The target was the TRAM domain of the ribosomal protein uS12 methylthiotransferase RimO from Clostridium botulinum.

Target sequence: KEKIGKIYEVIVEGTKEDMYYGRNYEMSPEIDGEIYFEKDENVKIGDIIKVKVTHSLEYDLIGVVYN

Starting minibinder: MSAERFRRFLIRLILQLTNAILFADSPEEVERYYEKMRSAIEEVSKEASPEQKKILEEVMKRLDEAFFGGGGNFSDELAEELIQELIRIANALQ

The two are predicted to dock like this:
């Protein structure tokens, strides 16, 4: 929705179903759920990375690692 | 399977379709995305409820259309339409 195209700093919390997931590092009130993105060999659990949002669910976001 | 697990699987499909739209640059890459999703749907369907299987059957039909339907080439438009339908289904499962 209005979050699409925005870049968030995400703490990588783990993997589920062959995806990485995390939460907004800056505690944005707009993000209340998980942010999902594809695994990347340069990303480890606990990292803070930038994710560009491509799609929005009601409580979750889908994105890609932004370099 | 549980609604929560099934919902996460739908999110996985959305992510894979998105990556195919954005990053697949060759017929070989397109085929890899398709086969990965097709295989995952078949595996999940074995553990799916009758209602979940019905959803997956429709998803599989639309996946085939996006990857092969319009002259045998991957269609970003049909893939995005499928993404939007998956989003609607996933939101209904919360």
């Amino acid at each position: 929705k209005e979050k699409i195209g925005k870049i968030y700093e995400v703490i990588v919390e783990g993997t589920k179903e062959d995806m990485y997931y995390g939460r907004n590092y800056e505690m944005s009130p707009e993000i209340d759920g998980e942010i999902y993105f594809e695994k990347d060999e340069n990303v480890k659990i606990g990292d803070i990375i930038k994710v560009k949002v491509t799609h929005s669910l009601e409580y979750d976001l889908i994105g890609v690692v932004y370099n | 399977m549980s609604a929560e697990r099934f919902r996460r699987f739908l999110i996985r499909l959305i992510l894979q379709l998105t990556n195919a739209i954005l990053f697949a640059d060759s017929p070989e890459e397109v085929e890899r995305y398709y086969e990965k999703m097709r295989s995952a749907i078949e595996e999940v369907s074995k553990e799916a409820s009758p209602e979940q299987k019905k959803i997956l059957e429709e998803v599989m039909k639309r996946l085939d259309e996006a990857f092969f339907g319009g002259g045998g080439n991957f269609s970003d438009e049909l893939a995005e339409e499928l993404i939007q339908e998956l989003i609607r289904i996933a939101n209904a499962l919360q």

All structures and binding outcomes described here were predicted by computer, and none was measured in an experiment.

## Design 1

The binder first received Arg12Leu/Ile14Tyr/Leu22Glu/Asn91Phe. Arg12 had rested on the target's Glu17, Asp18 and Met19, Ile14 on its Ile62 and Asn91 on its Leu57 and Glu58, while Leu22 grazed its Thr54 and Val64.

The swaps were predicted to impair binding severely, so the starting binder remained the reference, the best design so far. No reliable pose emerged to explain why.

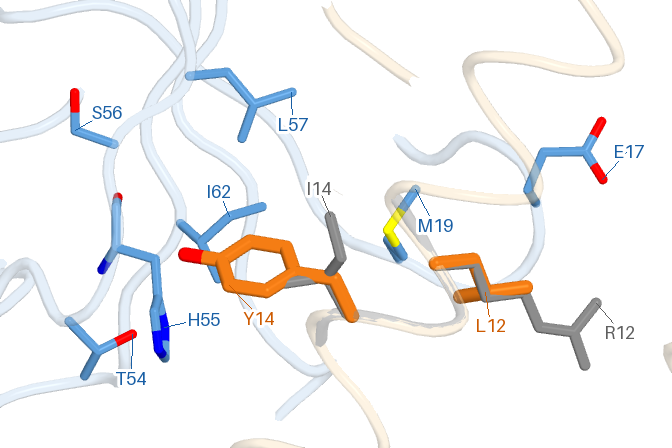
Arg12Leu/Ile14Tyr overlaid on the earlier pose, with old side chains gray, new ones orange and target residues, including Glu17, Met19 and Ile62, blue. These views use one predicted model apiece and draw its polar contacts as dashes; the text goes by what most predictions agree on, which may be fewer bonds.

## Design 2

Next came Leu15Val/Tyr33Arg. Leu15, in helix 1, had touched target Met19, Phe37 and Glu38; Tyr33, in helix 2, had no stable contact.

The pair was predicted to improve binding and became the reference. Val15 kept leucine's partners and added target Tyr36 and Ile62, while Arg33 formed a salt bridge with target Glu38. A snugger hydrophobic fit, the charge pairing or both may have helped.

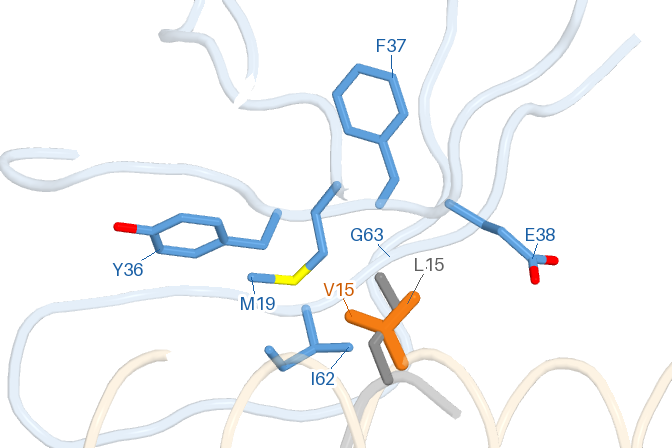
Leu15Val among target Met19, Tyr36, Phe37, Glu38 and Ile62.

## Design 3

Val15Gln/Asn19Gln/Arg33Lys/Ile83His changed the new valine, the binder's Asn19 and Arg33 beside target Glu38, and its Ile83 against target His55.

Predicted binding was greatly impaired, and the complex could not be modelled reliably. Burying polar glutamine at position 15 may have been costly, but no swap was isolated.

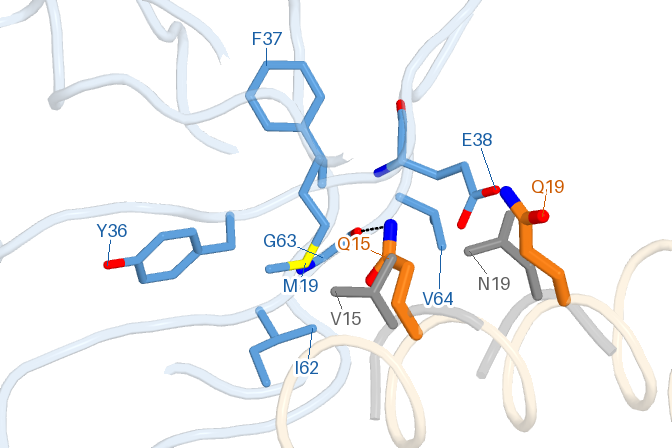
Val15Gln/Asn19Gln near target Tyr36, Glu38 and Ile62.

## Design 4

Val15Ala/Asn91His replaced the same valine along with Asn91, which had hydrogen-bonded from helix 4 to the backbone of target Glu58.

This was predicted to impair binding sharply. Ala15 only skimmed target Met19, Glu38 and Ile62, and His91 met target Leu57 without the backbone bond. Alanine probably left a hydrophobic space underfilled, though either loss could have mattered.

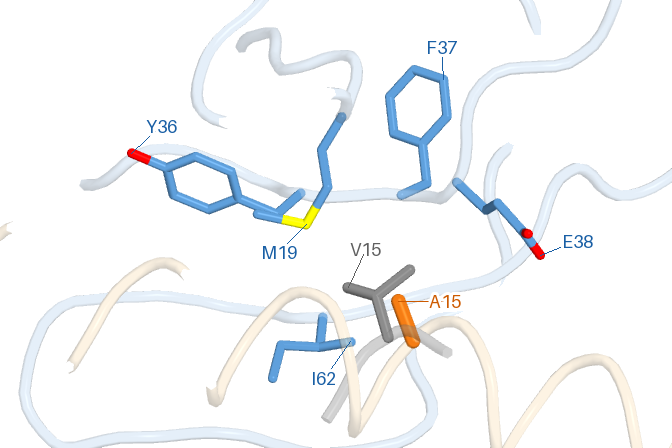
Val15Ala facing target Met19, Tyr36, Phe37, Glu38 and Ile62.

## Design 5

Arg12Met/Ile14Pro altered helix 1, where Arg12 had lain against target Asp18 and Met19, and Ile14 against target Ile62.

Predicted binding was essentially unchanged, and the reference stayed. Met12 touched target Glu17 and Met19, and Pro14 still reached Ile62. Proline usually strains a helix, but the retained nonpolar contacts may have sufficed.

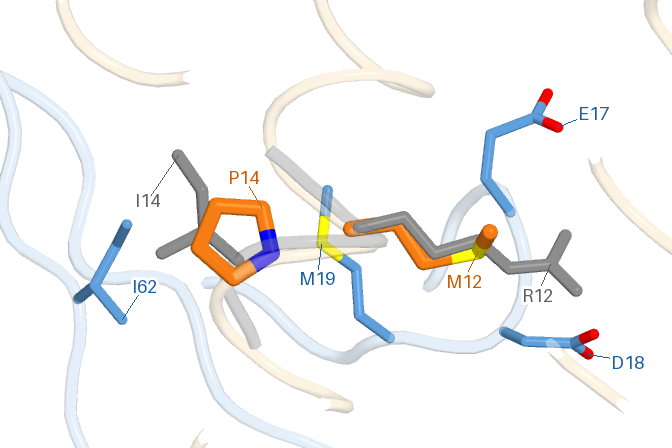
Arg12Met/Ile14Pro with target Glu17, Asp18, Met19 and Ile62.

## Design 6

Arg8Asp/Lys54Arg reversed a charge beside target Lys16 and Glu17 and changed a helix 3 residue that had no lasting target contact.

The swaps were predicted to improve binding and were carried forward. Asp8 lay against Lys16, Arg54 found no partner, and the binder's Arg12 gained a salt bridge to target Asp18. An acid plausibly suited the positive lysine better than arginine had, although Arg8Asp was never tried alone.

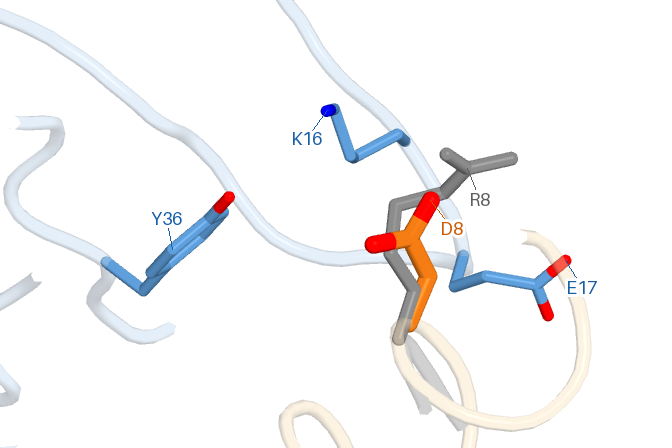
Arg8Asp beside target Lys16, Glu17 and Tyr36.

## Design 7

In Leu22Val/Phe68Gly, the leucine had leaned on target Val64, while the phenylalanine had no persistent contact.

The predicted effect on binding was negligible, and neither swap was kept. The shorter Val22 only brushed Val64, suggesting that close contact there was not essential.

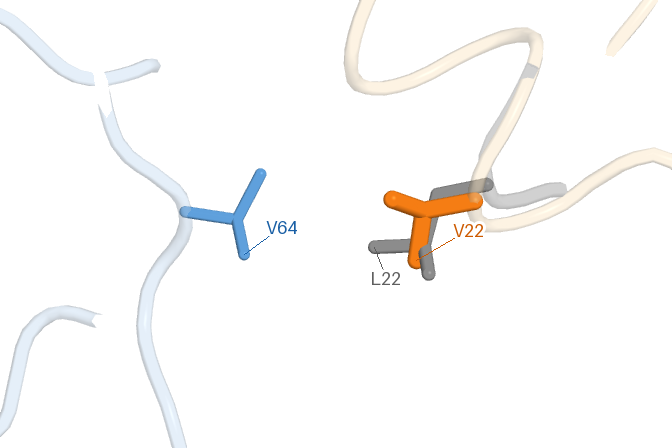
Leu22Val opposite target Val64.

## Design 8

Lys36Arg/Gln94Asn involved a helix 2 lysine paired with target Asp18 and the binder's last residue, which rested on target Tyr59.

Binding was predicted to hold level, leaving the reference in place. Arg36 preserved the salt bridge, and Asn94 kept Tyr59 while hydrogen-bonding to target Glu58. Both conservative swaps seemed to do much the same job as before.

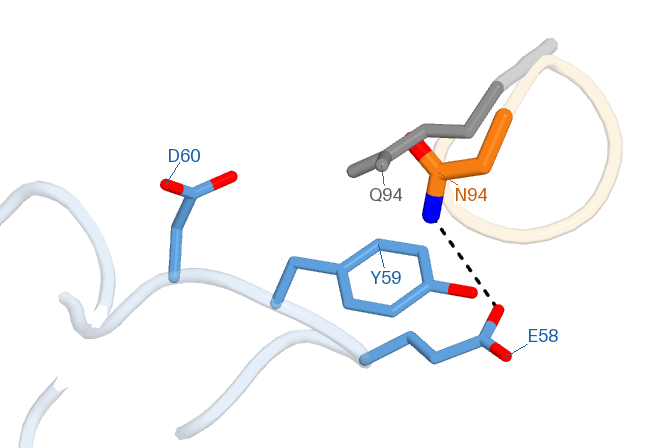
Gln94Asn near target Glu58, Tyr59 and Asp60.

## Design 9

Leu22Ile/Arg32Asn exchanged the leucine on target Val64 and an arginine with no regular target partner.

Predicted binding hardly moved, so the reference stood. Ile22 maintained the Val64 contact, as might be expected of a similarly sized hydrophobic residue, and Asn32 stayed unengaged.

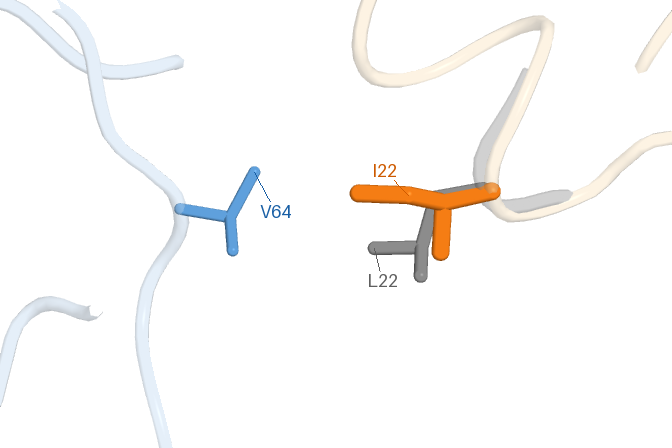
Leu22Ile next to target Val64.

## Design 10

Ile11Ser/Arg33Lys changed an isoleucine nestled among target Met19, Tyr36 and Leu57, plus the arginine paired with target Glu38.

A large impairment of binding was predicted. Of the isoleucine's partners, Ser11 retained only Met19, whereas Lys33 kept the salt bridge. The likelier cause was therefore small, polar serine failing to cover a hydrophobic patch.

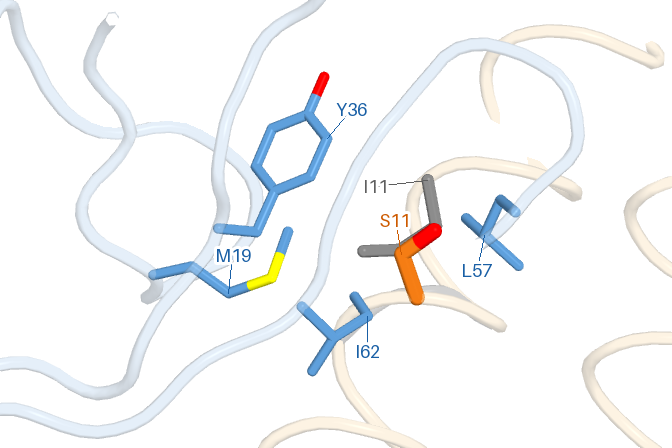
Ile11Ser amid target Met19, Tyr36, Leu57 and Ile62.

## Design 11

This design carried Thr18Ala/Leu22Val/Asp25Ser/Asn91Asp. Thr18 had touched the target's Thr54 and His55, Leu22 its Val64, and Asn91 its Leu57 and Glu58; Asp25, in a loop, had no stable contact.

Together they were predicted to leave binding about the same and were not retained. Ala18 made only glancing contacts, and Val22 still met Val64. Asp91 preserved the backbone hydrogen bond to Glu58, perhaps making their like charges tolerable.

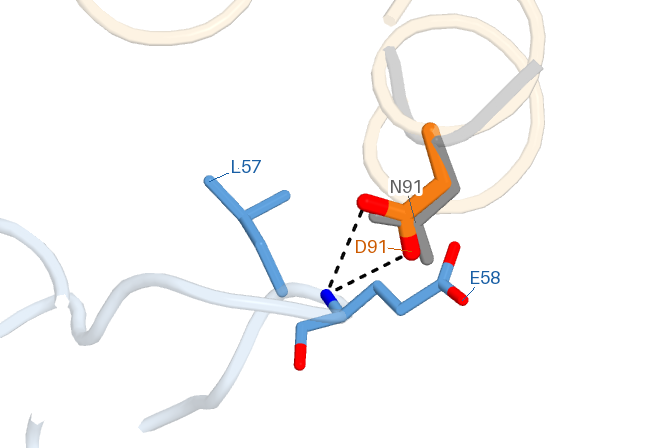
Asn91Asp alongside target Leu57 and Glu58.

## Design 12

Arg33Phe/Gln84Arg replaced the arginine bridging to target Glu38 and a glutamine that grazed target His55.

No real change in binding was predicted, and the reference held. Neither new residue engaged the target steadily, but the binder's Lys36 picked up a salt bridge to Glu38, which may have compensated.

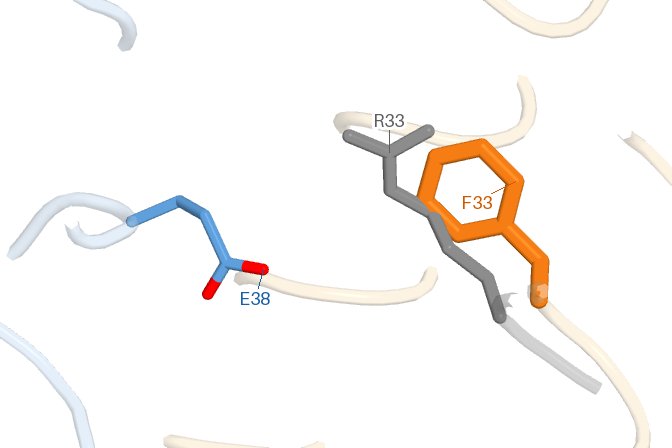
Arg33Phe with target Glu38.

## Design 13

Glu80Thr/Ile87Gln lay in helix 4, where Glu80 had hydrogen-bonded to target His55 and Ile87 had covered target His55 and Leu57.

These swaps were predicted to impair binding. Thr80 lost contact, while Gln87 kept its neighbours and bonded to the backbone of target Ser56. That bond apparently could not offset losing the glutamate, the nonpolar isoleucine or both.

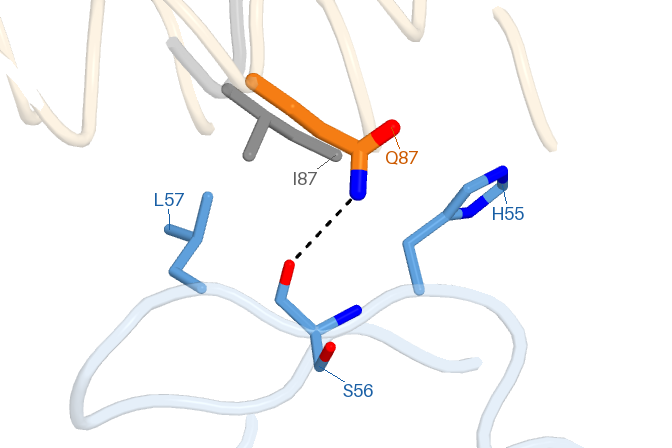
Ile87Gln against target His55, Ser56 and Leu57.

## Design 14

Arg7Lys/Glu80Leu changed the binder's salt-bridge partner for target Asp60 and its hydrogen-bond partner for target His55.

The prediction was impaired binding. Lys7 still paired with Asp60, but Leu80, whose side chain cannot hydrogen-bond, scarcely reached His55. This pointed toward position 80 without clearing the lysine.

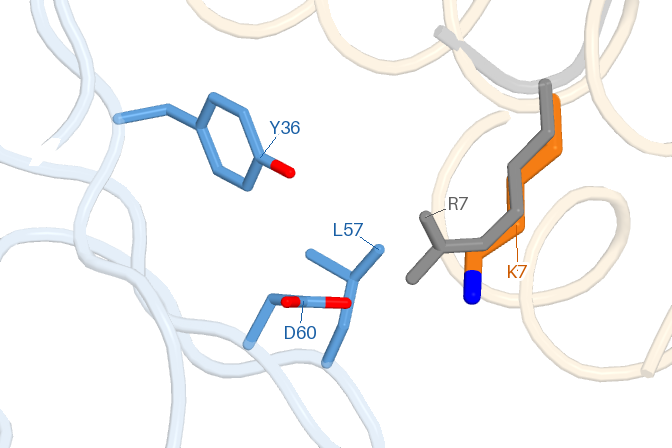
Arg7Lys near target Tyr36, Leu57 and Asp60.

## Design 15

In Arg7Ile/Lys36Arg, the old residues had formed salt bridges with target Asp60 and Asp18, respectively.

The combination was predicted to impair binding. Arg36 held on to Asp18, while Ile7 lost touch with the target. Since design 8 had tolerated Lys36Arg, the missing charge at position 7 was the probable cause.

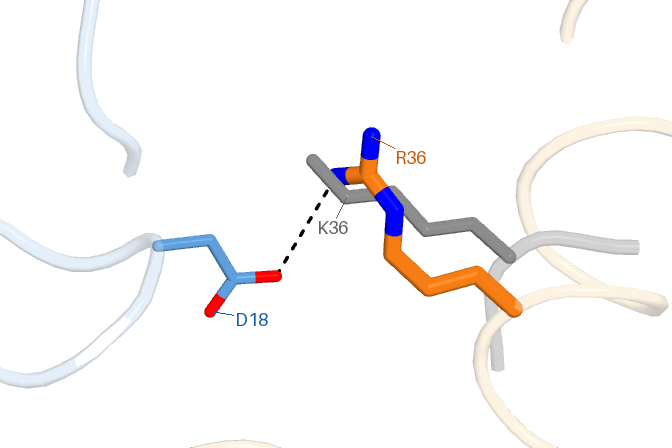
Lys36Arg beside target Asp18.

## Design 16

Phe9His/Asn19Ala/Glu80Tyr/Ile83Gln spanned helices 1 and 4. Phe9 had skimmed the target's Glu17, Asn19 had touched its Glu38, and Glu80 and Ile83 had met its His55.

The set was predicted to impair binding heavily. His9 settled against Glu17 and Gln83 hydrogen-bonded to His55, but Ala19 and Tyr80 made only faint contact, and the binder's Arg12 lost target Asp18. Disruption around His55 seemed plausible, since every design replacing Glu80 had fared worse.

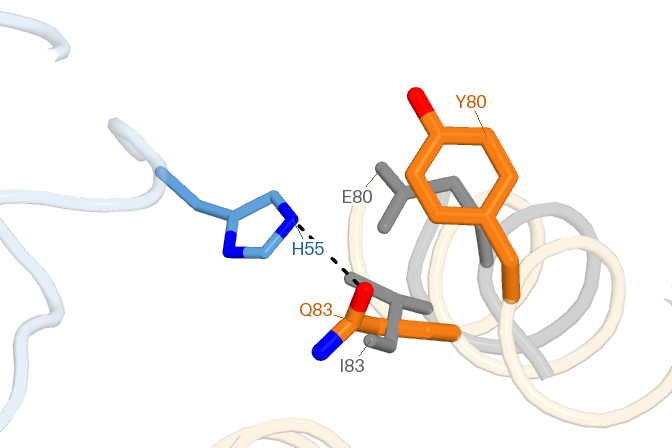
Ile83Gln/Glu80Tyr around target His55.

## Design 17

Thr18Ala/Asn19Ala/Lys36Arg/Met37Gln changed helices 1 and 2. Thr18 had contacted the target's Thr54 and His55, Asn19 its Glu38 and Lys36 its Asp18; Met37 had no consistent partner.

Predicted to improve binding, this design became the reference. Ala18 touched the target only lightly, Ala19 stayed against Glu38, and Gln37 remained unengaged. Arg36 bridged both Asp18 and Glu38, and the binder's Phe23 met target Val64. The smaller Ala19 may have given arginine room to reach both acids, though no swap could be credited alone.

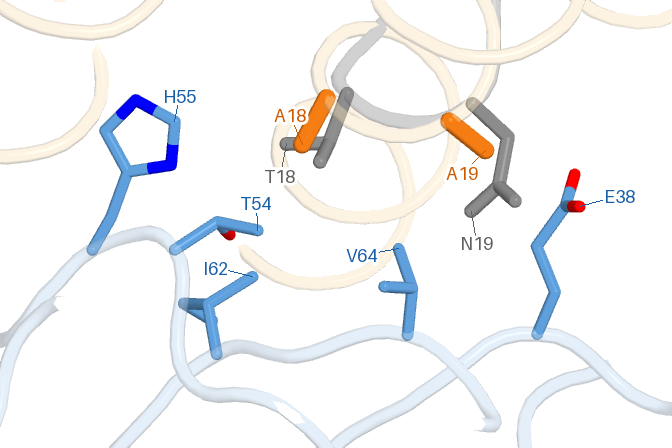
Thr18Ala/Asn19Ala with target Glu38, Thr54, His55, Ile62 and Val64.

## Design 18

Ile14Tyr/Ala18Val enlarged neighbours on helix 1. Ile14 had rested on target Ile62, and Ala18 had brushed target Thr54, His55 and Ile62.

The pair was predicted to impair binding drastically, and no dependable pose was found. Tyr14 had also appeared in design 1, hinting that its ring was too bulky here, but it was never tested alone.

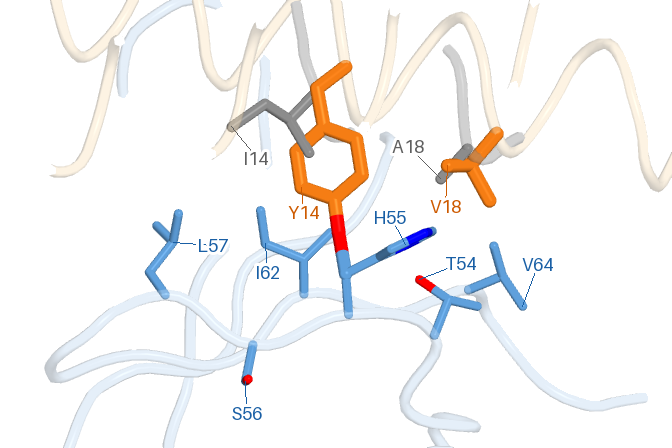
Ile14Tyr/Ala18Val near target Thr54, His55, Leu57 and Ile62.

## The final binder

Design 17 was the best overall and was predicted to bind far better than the start. It carried Arg8Asp/Leu15Val/Thr18Ala/Asn19Ala/Tyr33Arg/Lys36Arg/Met37Gln/Lys54Arg.

Final sequence: MSAERFRDFLIRLIVQLAAAILFADSPEEVERRYERQRSAIEEVSKEASPEQKRILEEVMKRLDEAFFGGGGNFSDELAEELIQELIRIANALQ

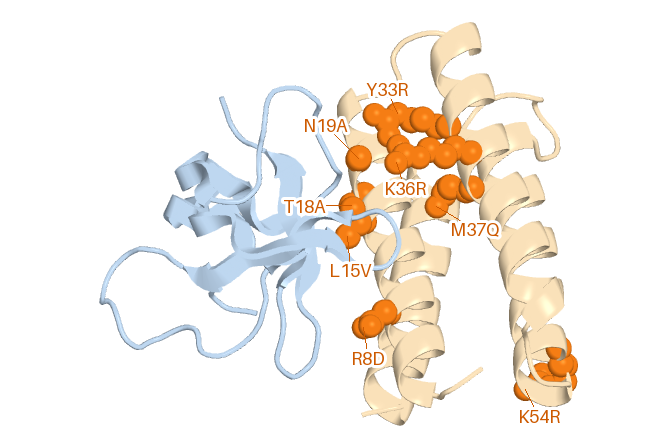
The final complex, with the target pale blue, the binder pale orange and side chains that differ from the start as orange spheres.

The predictions favored a hydrophobic centre on binder helix 1: Ile11 against the target's Met19, Tyr36 and Leu57, Val15 against its Tyr36, Phe37 and Ile62, and a modest nonpolar residue at position 14. Alanine suited binder positions 18 and 19 in the final combination, and position 22 accepted leucine, isoleucine or valine.

Around that centre they favored complementary charges, with Arg7 facing target Asp60, Asp8 beside target Lys16, and arginines at binder positions 12, 33 and 36 serving the target's Asp18 and Glu38, although 12 and 33 appeared replaceable. On helix 4, they preferred Glu80 hydrogen-bonded to target His55, isoleucines at 83 and 87 against that histidine, and a residue at 91 able to bond to the backbone of target Glu58.

The binder changes to avoid, all inferred from combined swaps, were tyrosine at 14, serine at 11, alanine or glutamine at 15, a ring at 91, loss of the positive charge at 7 and replacement of Glu80.